Researcher: A tyrosine in one of the target's helices, with another tyrosine right beside it, marks the site where our minibinder sits. The target is a UVR domain-containing protein from the FCB group.

Target sequence: MNPDISRLLDEWDYTGPDKLIVRKIKGEDGRTRIQMRVDLGILQMEWSNRPDGQRPHGKASLLDHFLDQLEQKKADKGPDAQLNLSHEDCVSLQTESLQYYYRRICMFELESYHEACRDAEHNLQIMEIVRTHAENDDDRLSLEQYRPFVIMHRTRARSLIATDSGDIDKALRHIEEGIEEIETFFRSYDRDDLVKESQELKVLKEMAEEIRKQQPRSEEDQLRAELTEAVENEEFERAAEIRDELKKFDLP

Starting binder: SDDQEEIMARLFALFLVHFYGATEVYMYEDRDEDGNPIYIIVLITKEGTIVVAIYHKGMLRTYRVR

Predicted starting complex, target first:
């Protein structure tokens, strides 16, 4: 087989880093894979498990390997057992997290929100095992700055899943939970001052507002809007009628 | 290999473009005293803030410059 991929690249343009260029393909083995176009080529990723298809220590991911080790240590030494992740372990976990990030943004582009959520959760677990089990203090904190960003992505995925199923109240609850998670993160580092500046919180709040706009107005909400309009237009007989209709919503 | 490190540096750079909302990105290569590559990634955000990241020996570190 000729290893030159020029034809593949010529047939699929890269138009710059400001646009995500993604496609779903069916491999010769019948498996679905994802391709992302980058300037020097194509990232091909597996649909599930580790994106590069590798099986570190025979496991589906490096995270899974360390989680299995941690569970074994807890069985042997109790729930407070510690792994001692070397710097090299943390570097390898960071590399794995980058792969899951790229698959996650591709899954959003493909509207595959269950898989986007899965890959965000994977990275949050990487962040937590590194924070709690790395030997080196610098490594423990190395991923923490990205935690609100990944929480925001998981929140978006959960909310979109709920929206697609028609459960708007659940979608809004997911967003509120995600906001609380990010605020708790800032509080845990004594940085409540960053809440006002957080782009992740801005995105989630805007998403909630967009979802609220798509809700059918209740009869009460429509009447309150009409009341406001009638008063502003000095249509006081109409305003009185609307106010009378609104009284039915104040009764137990 | 050095080629693998450059590919990783470019993938981390693209992640940082997305994370910081950068409008410009530049990458420079240097070497440490043992000959390992050091990739210096300079991002300019849409607010005009400069962020410098260093990818070296598999680890990414980020510094905000103002």
């Amino acid at each position: 087989m000729n290893p030159d991929i020029s034809r593949l690249l010529d047939e699929w343009d890269y138009t710059g880093p400001d646009k995500l260029i993604v496609r779903k393909i069916k491999g010769e083995d019948g498996r679905t894979r994802i391709q992302m176009r980058v300037d020097l080529g194509i990232l091909q990723m597996e649909w599930s498990n580790r994106p590069d298809g590798q099986r570190p220590h025979g496991k589906a991911s490096l995270l899974d390997h360390f989680l299995d080790q941690l569970e074994q240590k807890k069985a042997d030494k109790g729930p407070d057992a510690q792994l001692n992740l070397s710097h090299e372990d943390c570097v390898s976990l960071q590399t794995e997290s980058l792969q899951y990030y790229y698959r996650r943004i591709c899954m959003f582009e493909l509207e595959s929100y269950h898989e986007a959520c899965r890959d965000a959760e994977h990275n949050l677990q990487i962040m937590e095992i590194v924070r709690t089990h790395a030997e080196n203090d610098d490594d423990r904190l190395s991923l923490e700055q990205y935690r609100p960003f990944v929480i925001m992505h998981r929140t978006r995925a959960r909310s979109l899943i709920a929206t697609d199923s028609g459960d708007i109240d659940k979608a809004l609850r997911h967003i509120e939970e995600g906001i609380e998670e990010i605020e708790t993160f800032f509080r845990s580092y004594d940085r409540d001052d960053l809440v006002k500046e957080s782009q992740e919180l801005k995105v989630l709040k805007e998403m909630a507002e967009e979802i609220r706009k798509q809700q059918p107005r209740s009869e009460e909400d429509q009447l309150r809007a009409e009341l406001t309009e009638a008063v502003e237009n000095e249509e006081f007989e109409r305003a009185a009628e609307i106010r009378d209709e609104l009284k039915k919503f104040d009764l137990p | 290999s050095d080629d693998q490190e450059e590919i990783m540096a470019r993938l981390f750079a693209l992640f940082l473009v997305h994370f910081y909302g950068a409008t410009e990105v530049y990458m420079y290569e240097d070497r440490d005293e043992d000959g390992n590559p050091i990739y210096i990634i300079v991002l300019i955000t849409k607010e005009g803030t400069i962020v410098v990241a260093i990818y070296h020996k598999g680890m990414l570190r980020t510094y905000r410059v103002r």

What is the evidence when we compare candidates?

Modeller: Every structure and effect here is computed by a model that predicts and assesses the interface; nothing is measured. Each candidate makes one substitution in the baseline, the best binder design so far.

Researcher: Suppose I claim that G21H binds better than the starting design. Do you agree?

Modeller: I disagree; it is predicted to be about equal. G21, in a binder loop, has no steady contact with the target, and histidine only grazes target Q199. The baseline stays.

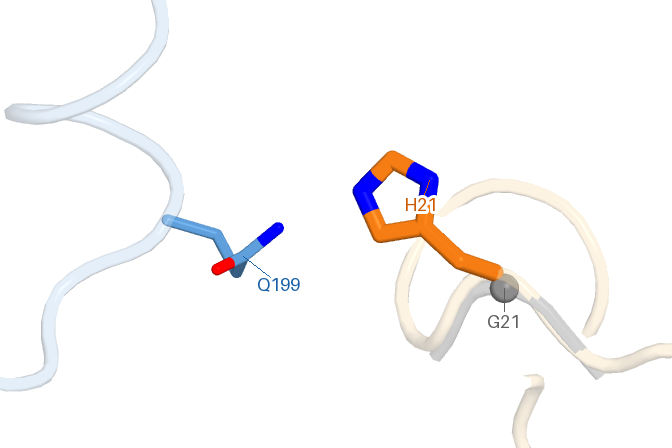
G21H beside target Q199, with the old side chain gray, the new one orange and target residues blue, as in all the close-ups. Each close-up shows one of several predicted models, with close polar atoms joined by dashes; the text follows the consensus of the predictions, so the two can differ.

Researcher: Is F19V favourable or unfavourable for binding?

Modeller: Neither; it looks neutral in the prediction. Valine, like phenylalanine, packs from the binder's first helix against target Y146 and F149. The backbone of binder F15 loses its hydrogen bond to target Y102, while binder L16 meets target Y146, binder T62 meets target Q145, and binder R61 forms a salt bridge with target D139. These shifts may offset each other. F19 stays.

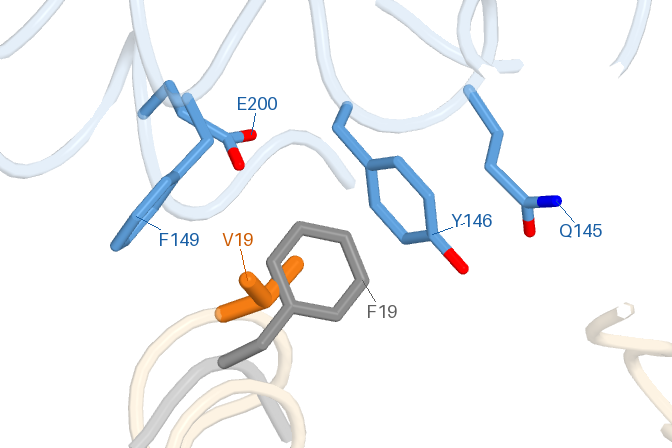
F19V with target Q145, Y146, F149 and E200.

Researcher: Is the effect of K57V on affinity positive, negative or null?

Modeller: The predicted effect is strongly negative. K57 lies in a binder loop and only brushes target V91, yet with valine the model cannot place the binder reliably. So faint a contact doesn't explain the loss.

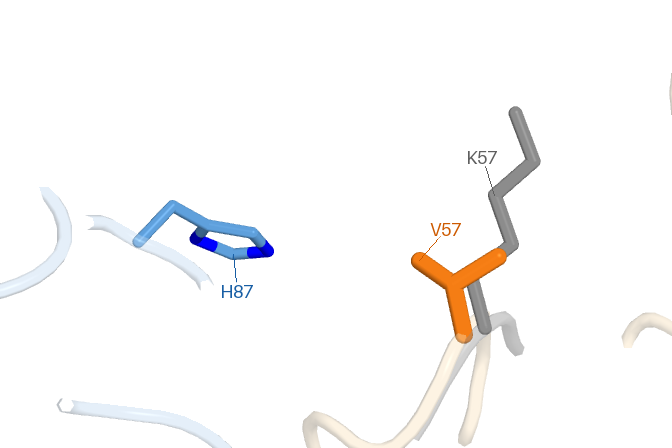
K57V with target H87.

Researcher: Does L11V help or hurt?

Modeller: It hurts badly in the prediction. L11, in the first helix, rests against target L43 and Y102, and its backbone hydrogen-bonds to that tyrosine. Valine leaves no dependable binding arrangement. Being shorter and less suited to a helix, it may fail to fill this hydrophobic spot.

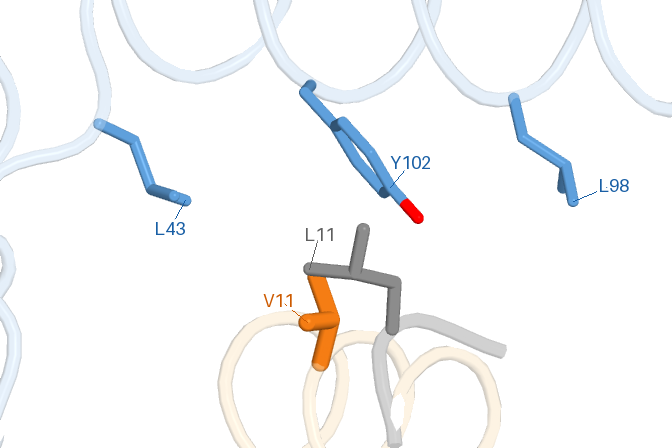
L11V with target L43, L98 and Y102.

Researcher: And if I say M8S improves on the baseline?

Modeller: I disagree; predicted binding is far worse. M8, in the same helix, lightly touches target T95 and L98, and the serine candidate has no well-defined placement. A small polar group may remove useful hydrophobic cover, though the contacts alone are too weak to account for it.

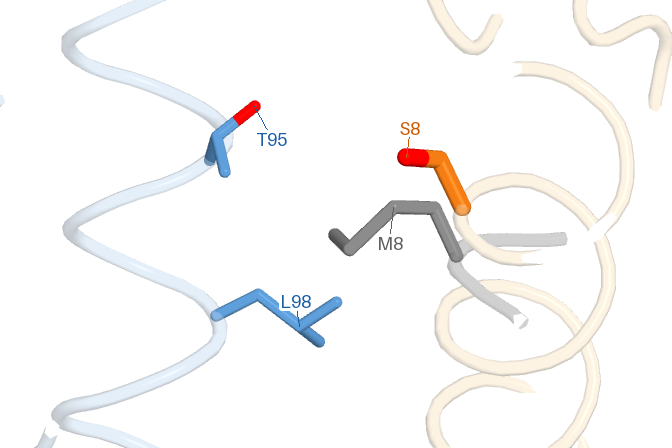
M8S with target T95 and L98.

Researcher: Would you call H18M favourable or unfavourable?

Modeller: Highly unfavourable, by the prediction. H18, further along that helix, hydrogen-bonds to target Y101. With methionine, the model finds no convincing complex. Methionine is a poor hydrogen-bond partner, so the tyrosine's hydroxyl probably needs something polar here.

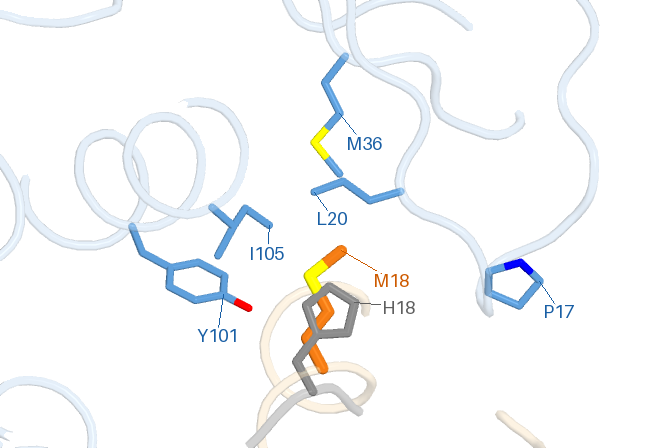
H18M with target P17, L20, M36, Y101 and I105.

Researcher: At the same position, is the effect of H18D positive, negative or null?

Modeller: Positive: it is predicted to bind better. Aspartate keeps the hydrogen bond to target Y101 and also packs against that residue. Binder L14 and F15 lose their contacts with target Y102, yet the design still gains. A carboxylate is a good acceptor for a tyrosine hydroxyl, which plausibly explains why it suits a position where methionine does not. H18D enters the baseline.

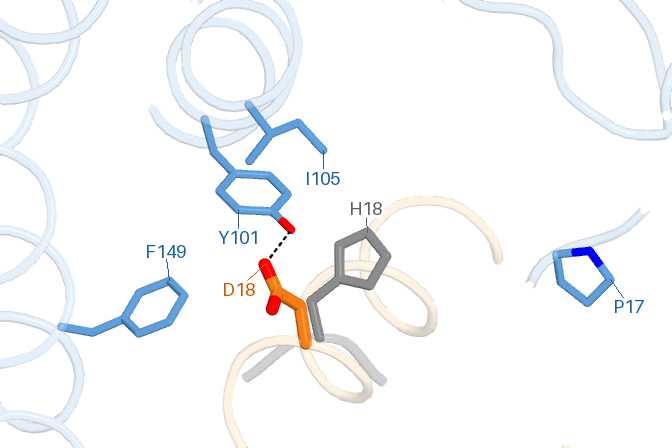
H18D with target P17, Y101, I105 and F149.

Researcher: With D18 in place, does G21H help or hurt?

Modeller: Neither, according to the model. Where glycine has no lasting contact, histidine now lies against target Q199. Binder M8 also settles on target T95, and binder T62 hydrogen-bonds to target Q145. Extra contacts evidently need not improve the prediction, and G21 stays.

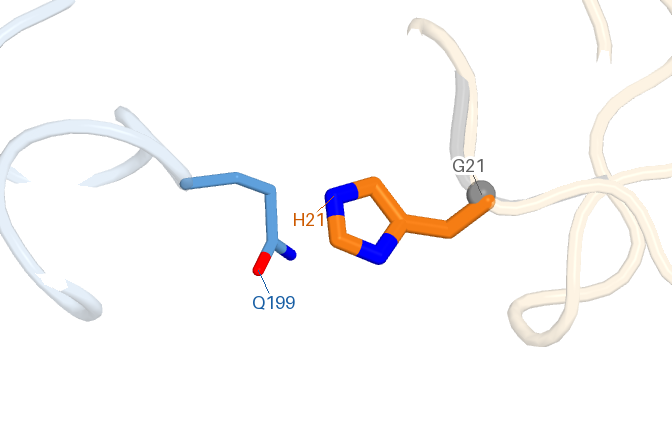
G21H in the D18 design, with target Q199.

Researcher: My next claim is that F19Y beats the baseline. Agreed?

Modeller: No; its predicted binding is about the same. Tyrosine preserves the packing on target Y146 and F149 and adds a hydrogen bond to the backbone of target Q145, while binder M8 meets target T95. Since valine is also tolerated, this position seems to need only some hydrophobic surface. F19 remains.

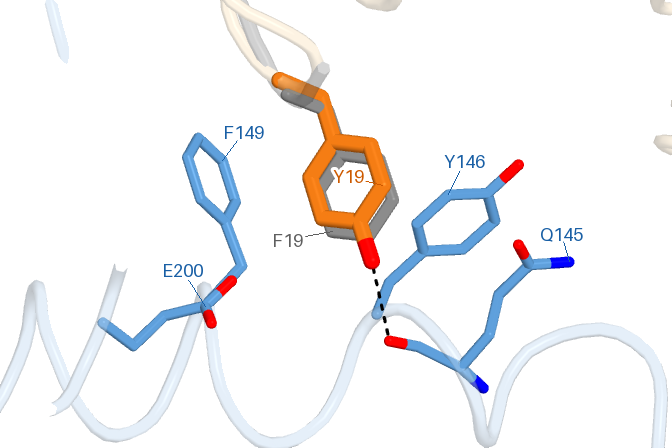
F19Y with target Q145, Y146, F149 and E200.

Researcher: Is M59F favourable or unfavourable?

Modeller: It is computed to be very unfavourable. M59, on the binder's fourth strand, nestles against target H87, C90 and V91. With phenylalanine, the binder's position becomes uncertain. A flexible methionine can probably follow this surface in a way that a rigid ring cannot.

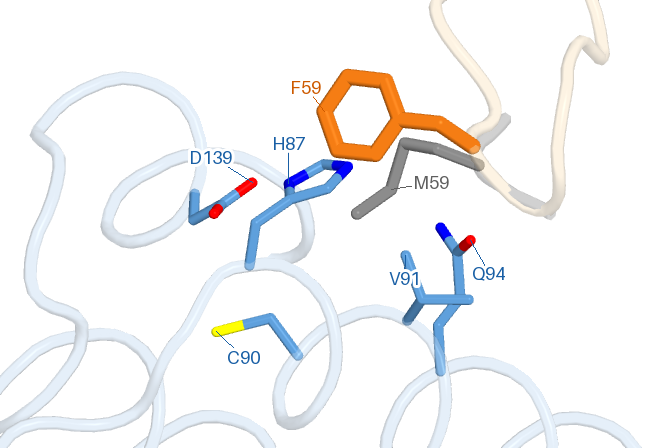
M59F overlaid on the baseline's pose, with target H87, C90, V91, Q94 and D139.

Researcher: What about L60Q: a positive, negative or null effect on affinity?

Modeller: Sharply negative in the model. The backbone of L60, on the same strand, hydrogen-bonds to target Q94, whereas glutamine only skims that residue. Binder F12 also loses its packing on target Q94 and L98, and binder M59 loses target V91. The leucine side chain may hold the strand and helix in position for those contacts.

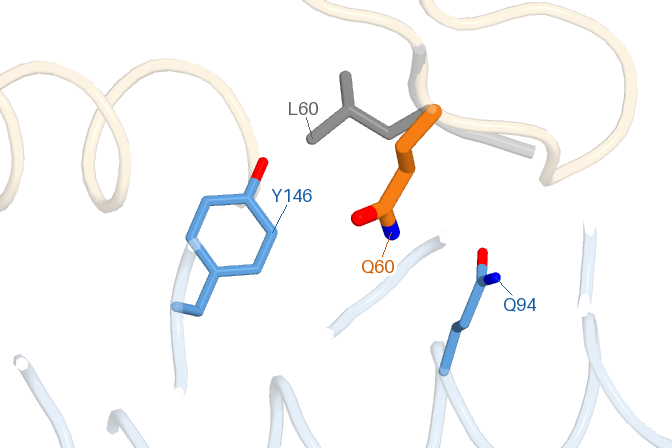
L60Q with target Q94 and Y146.

Researcher: Does F12L help or hurt?

Modeller: It is predicted to hurt. F12, in the first helix, lies against target Q94 and L98, but leucine keeps only L98. The backbone hydrogen bond from binder L60 to target Q94 goes too. The smaller side chain seems unable to span both target residues.

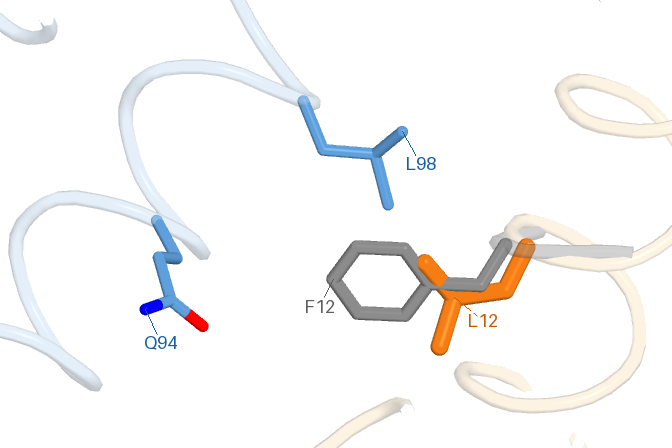
F12L with target Q94 and L98.

Researcher: Say I claim that L16I is the better binder. Agree or disagree?

Modeller: Disagree; it is expected to bind much worse. Leucine and isoleucine both make only glancing contact with target Y146, so the contacts don't explain this. Isoleucine branches close to the backbone and might disturb the first helix, but that is conjecture.

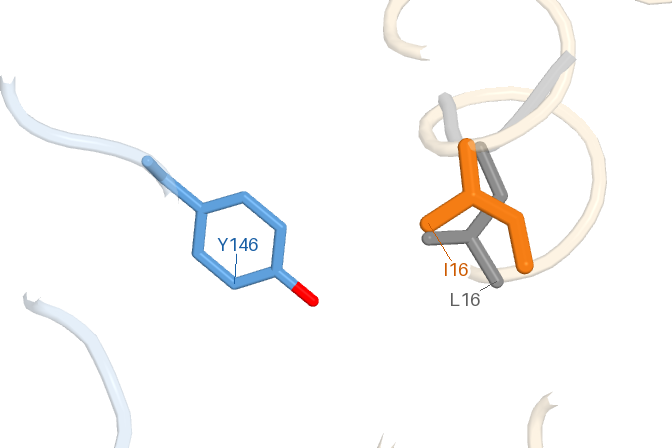
L16I with target Y146.

Researcher: Is L11V favourable or unfavourable now that the baseline carries D18?

Modeller: Again very unfavourable in the prediction. Leucine still packs against target L43 and Y102, with its backbone bonded to the tyrosine, and valine again gives no trustworthy complex. The apparent need for leucine holds in both backgrounds.

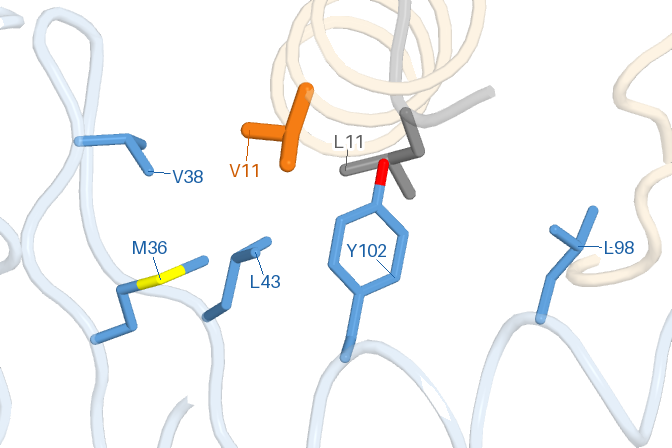
L11V in the D18 design, with target M36, V38, L43, L98 and Y102.

Researcher: Is the effect of F15H positive, negative or null?

Modeller: Negative, and by a large predicted margin. F15 reaches from the first helix into a cluster formed by target L98, Y101, Y146 and F149. The model cannot settle on a placement with histidine. That ring is smaller and more polar, probably a poor match for such hydrophobic surroundings.

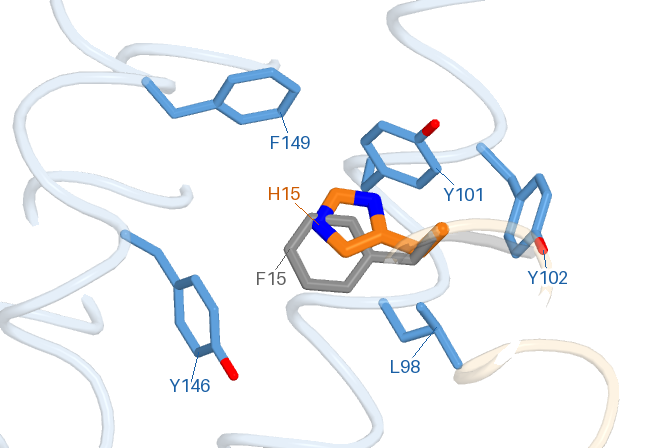
F15H overlaid on the baseline's pose, with target L98, Y101, Y102, Y146 and F149.

Researcher: Does L60K help or hurt?

Modeller: It hurts predicted binding greatly. The backbone hydrogen bond to target Q94 gives way to faint contact with target Q94 and T95. As with glutamine, binder F12 comes off target Q94 and L98, and binder M59 comes off target V91. The shared pattern suggests that losing leucine matters more than which polar residue replaces it.

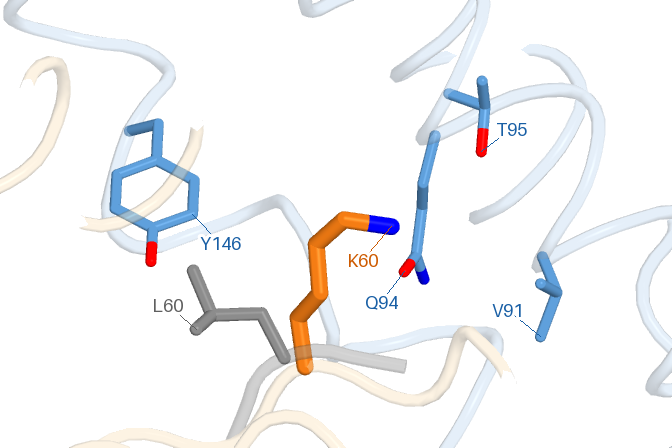
L60K with target V91, Q94, T95 and Y146.

Researcher: Would you agree that K57S binds better than the baseline?

Modeller: I would not; the prediction is far worse. Lysine's light touch on target V91 is replaced by no reliable complex at all. Serine and valine both fare badly, so lysine's length or charge may matter to the loop, but the contacts leave the reason open.

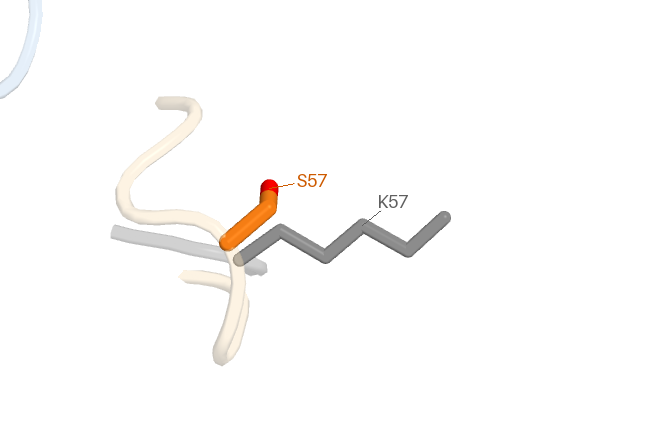
Close-up of K57S on the binder.

Researcher: Is F12W favourable or unfavourable?

Modeller: Favourable; predicted binding improves. Tryptophan keeps phenylalanine's packing against target Q94 and L98, and binder M59 now reaches target Q94 as well. With leucine worse and tryptophan better, a broad aromatic face seems to suit this stretch of target helix. F12W enters the baseline.

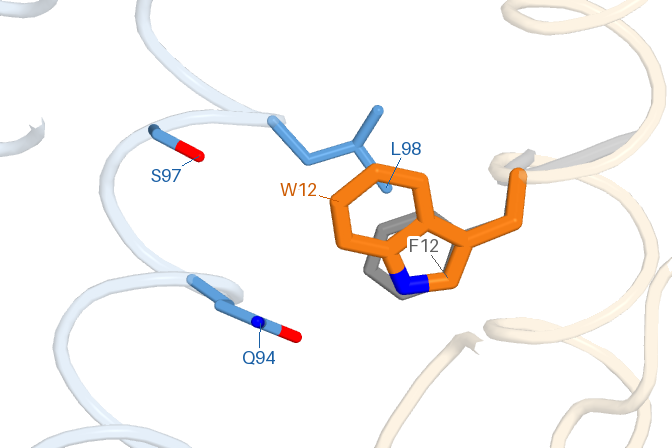
F12W with target Q94, S97 and L98.

Researcher: Which design comes out best overall?

Modeller: The one carrying H18D and F12W. It is predicted to bind far better than the starting design, and the model is confident of its interface.

Final binder: SDDQEEIMARLWALFLVDFYGATEVYMYEDRDEDGNPIYIIVLITKEGTIVVAIYHKGMLRTYRVR

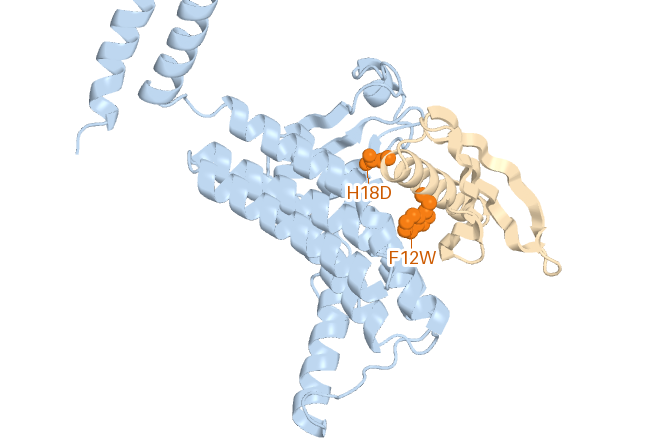
The whole final complex, with the target pale blue, the binder pale orange and the side chains that differ from the start as orange spheres.

Researcher: So what does this target want from a binder?

Modeller: The predictions favour a helix that presents large hydrophobic side chains, with a polar anchor beside them. On the binder, that means leucine at 11 against target L43 and Y102, tryptophan at 12 across target Q94 and L98, and phenylalanine at 15 among target L98, Y101, Y146 and F149. Position 18 does best with aspartate, hydrogen-bonded to target Y101. Position 19 covers target Y146 and F149 and tolerates phenylalanine, tyrosine or valine. Binder Y20 hydrogen-bonds to target Q145, though no candidate tests it.

On the binder's strand, the predictions favour flexible methionine at 59 against target H87, V91 and Q94, with leucine beside it at 60. They argue against smaller or more polar residues at 11, 12 and 15, methionine at 18, phenylalanine at 59 and polar side chains at 60, and they show no gain from histidine at 21. They also favour leaving binder M8, L16 and K57 alone: these touch the target only lightly, yet every substitution tried there carries a heavy predicted cost.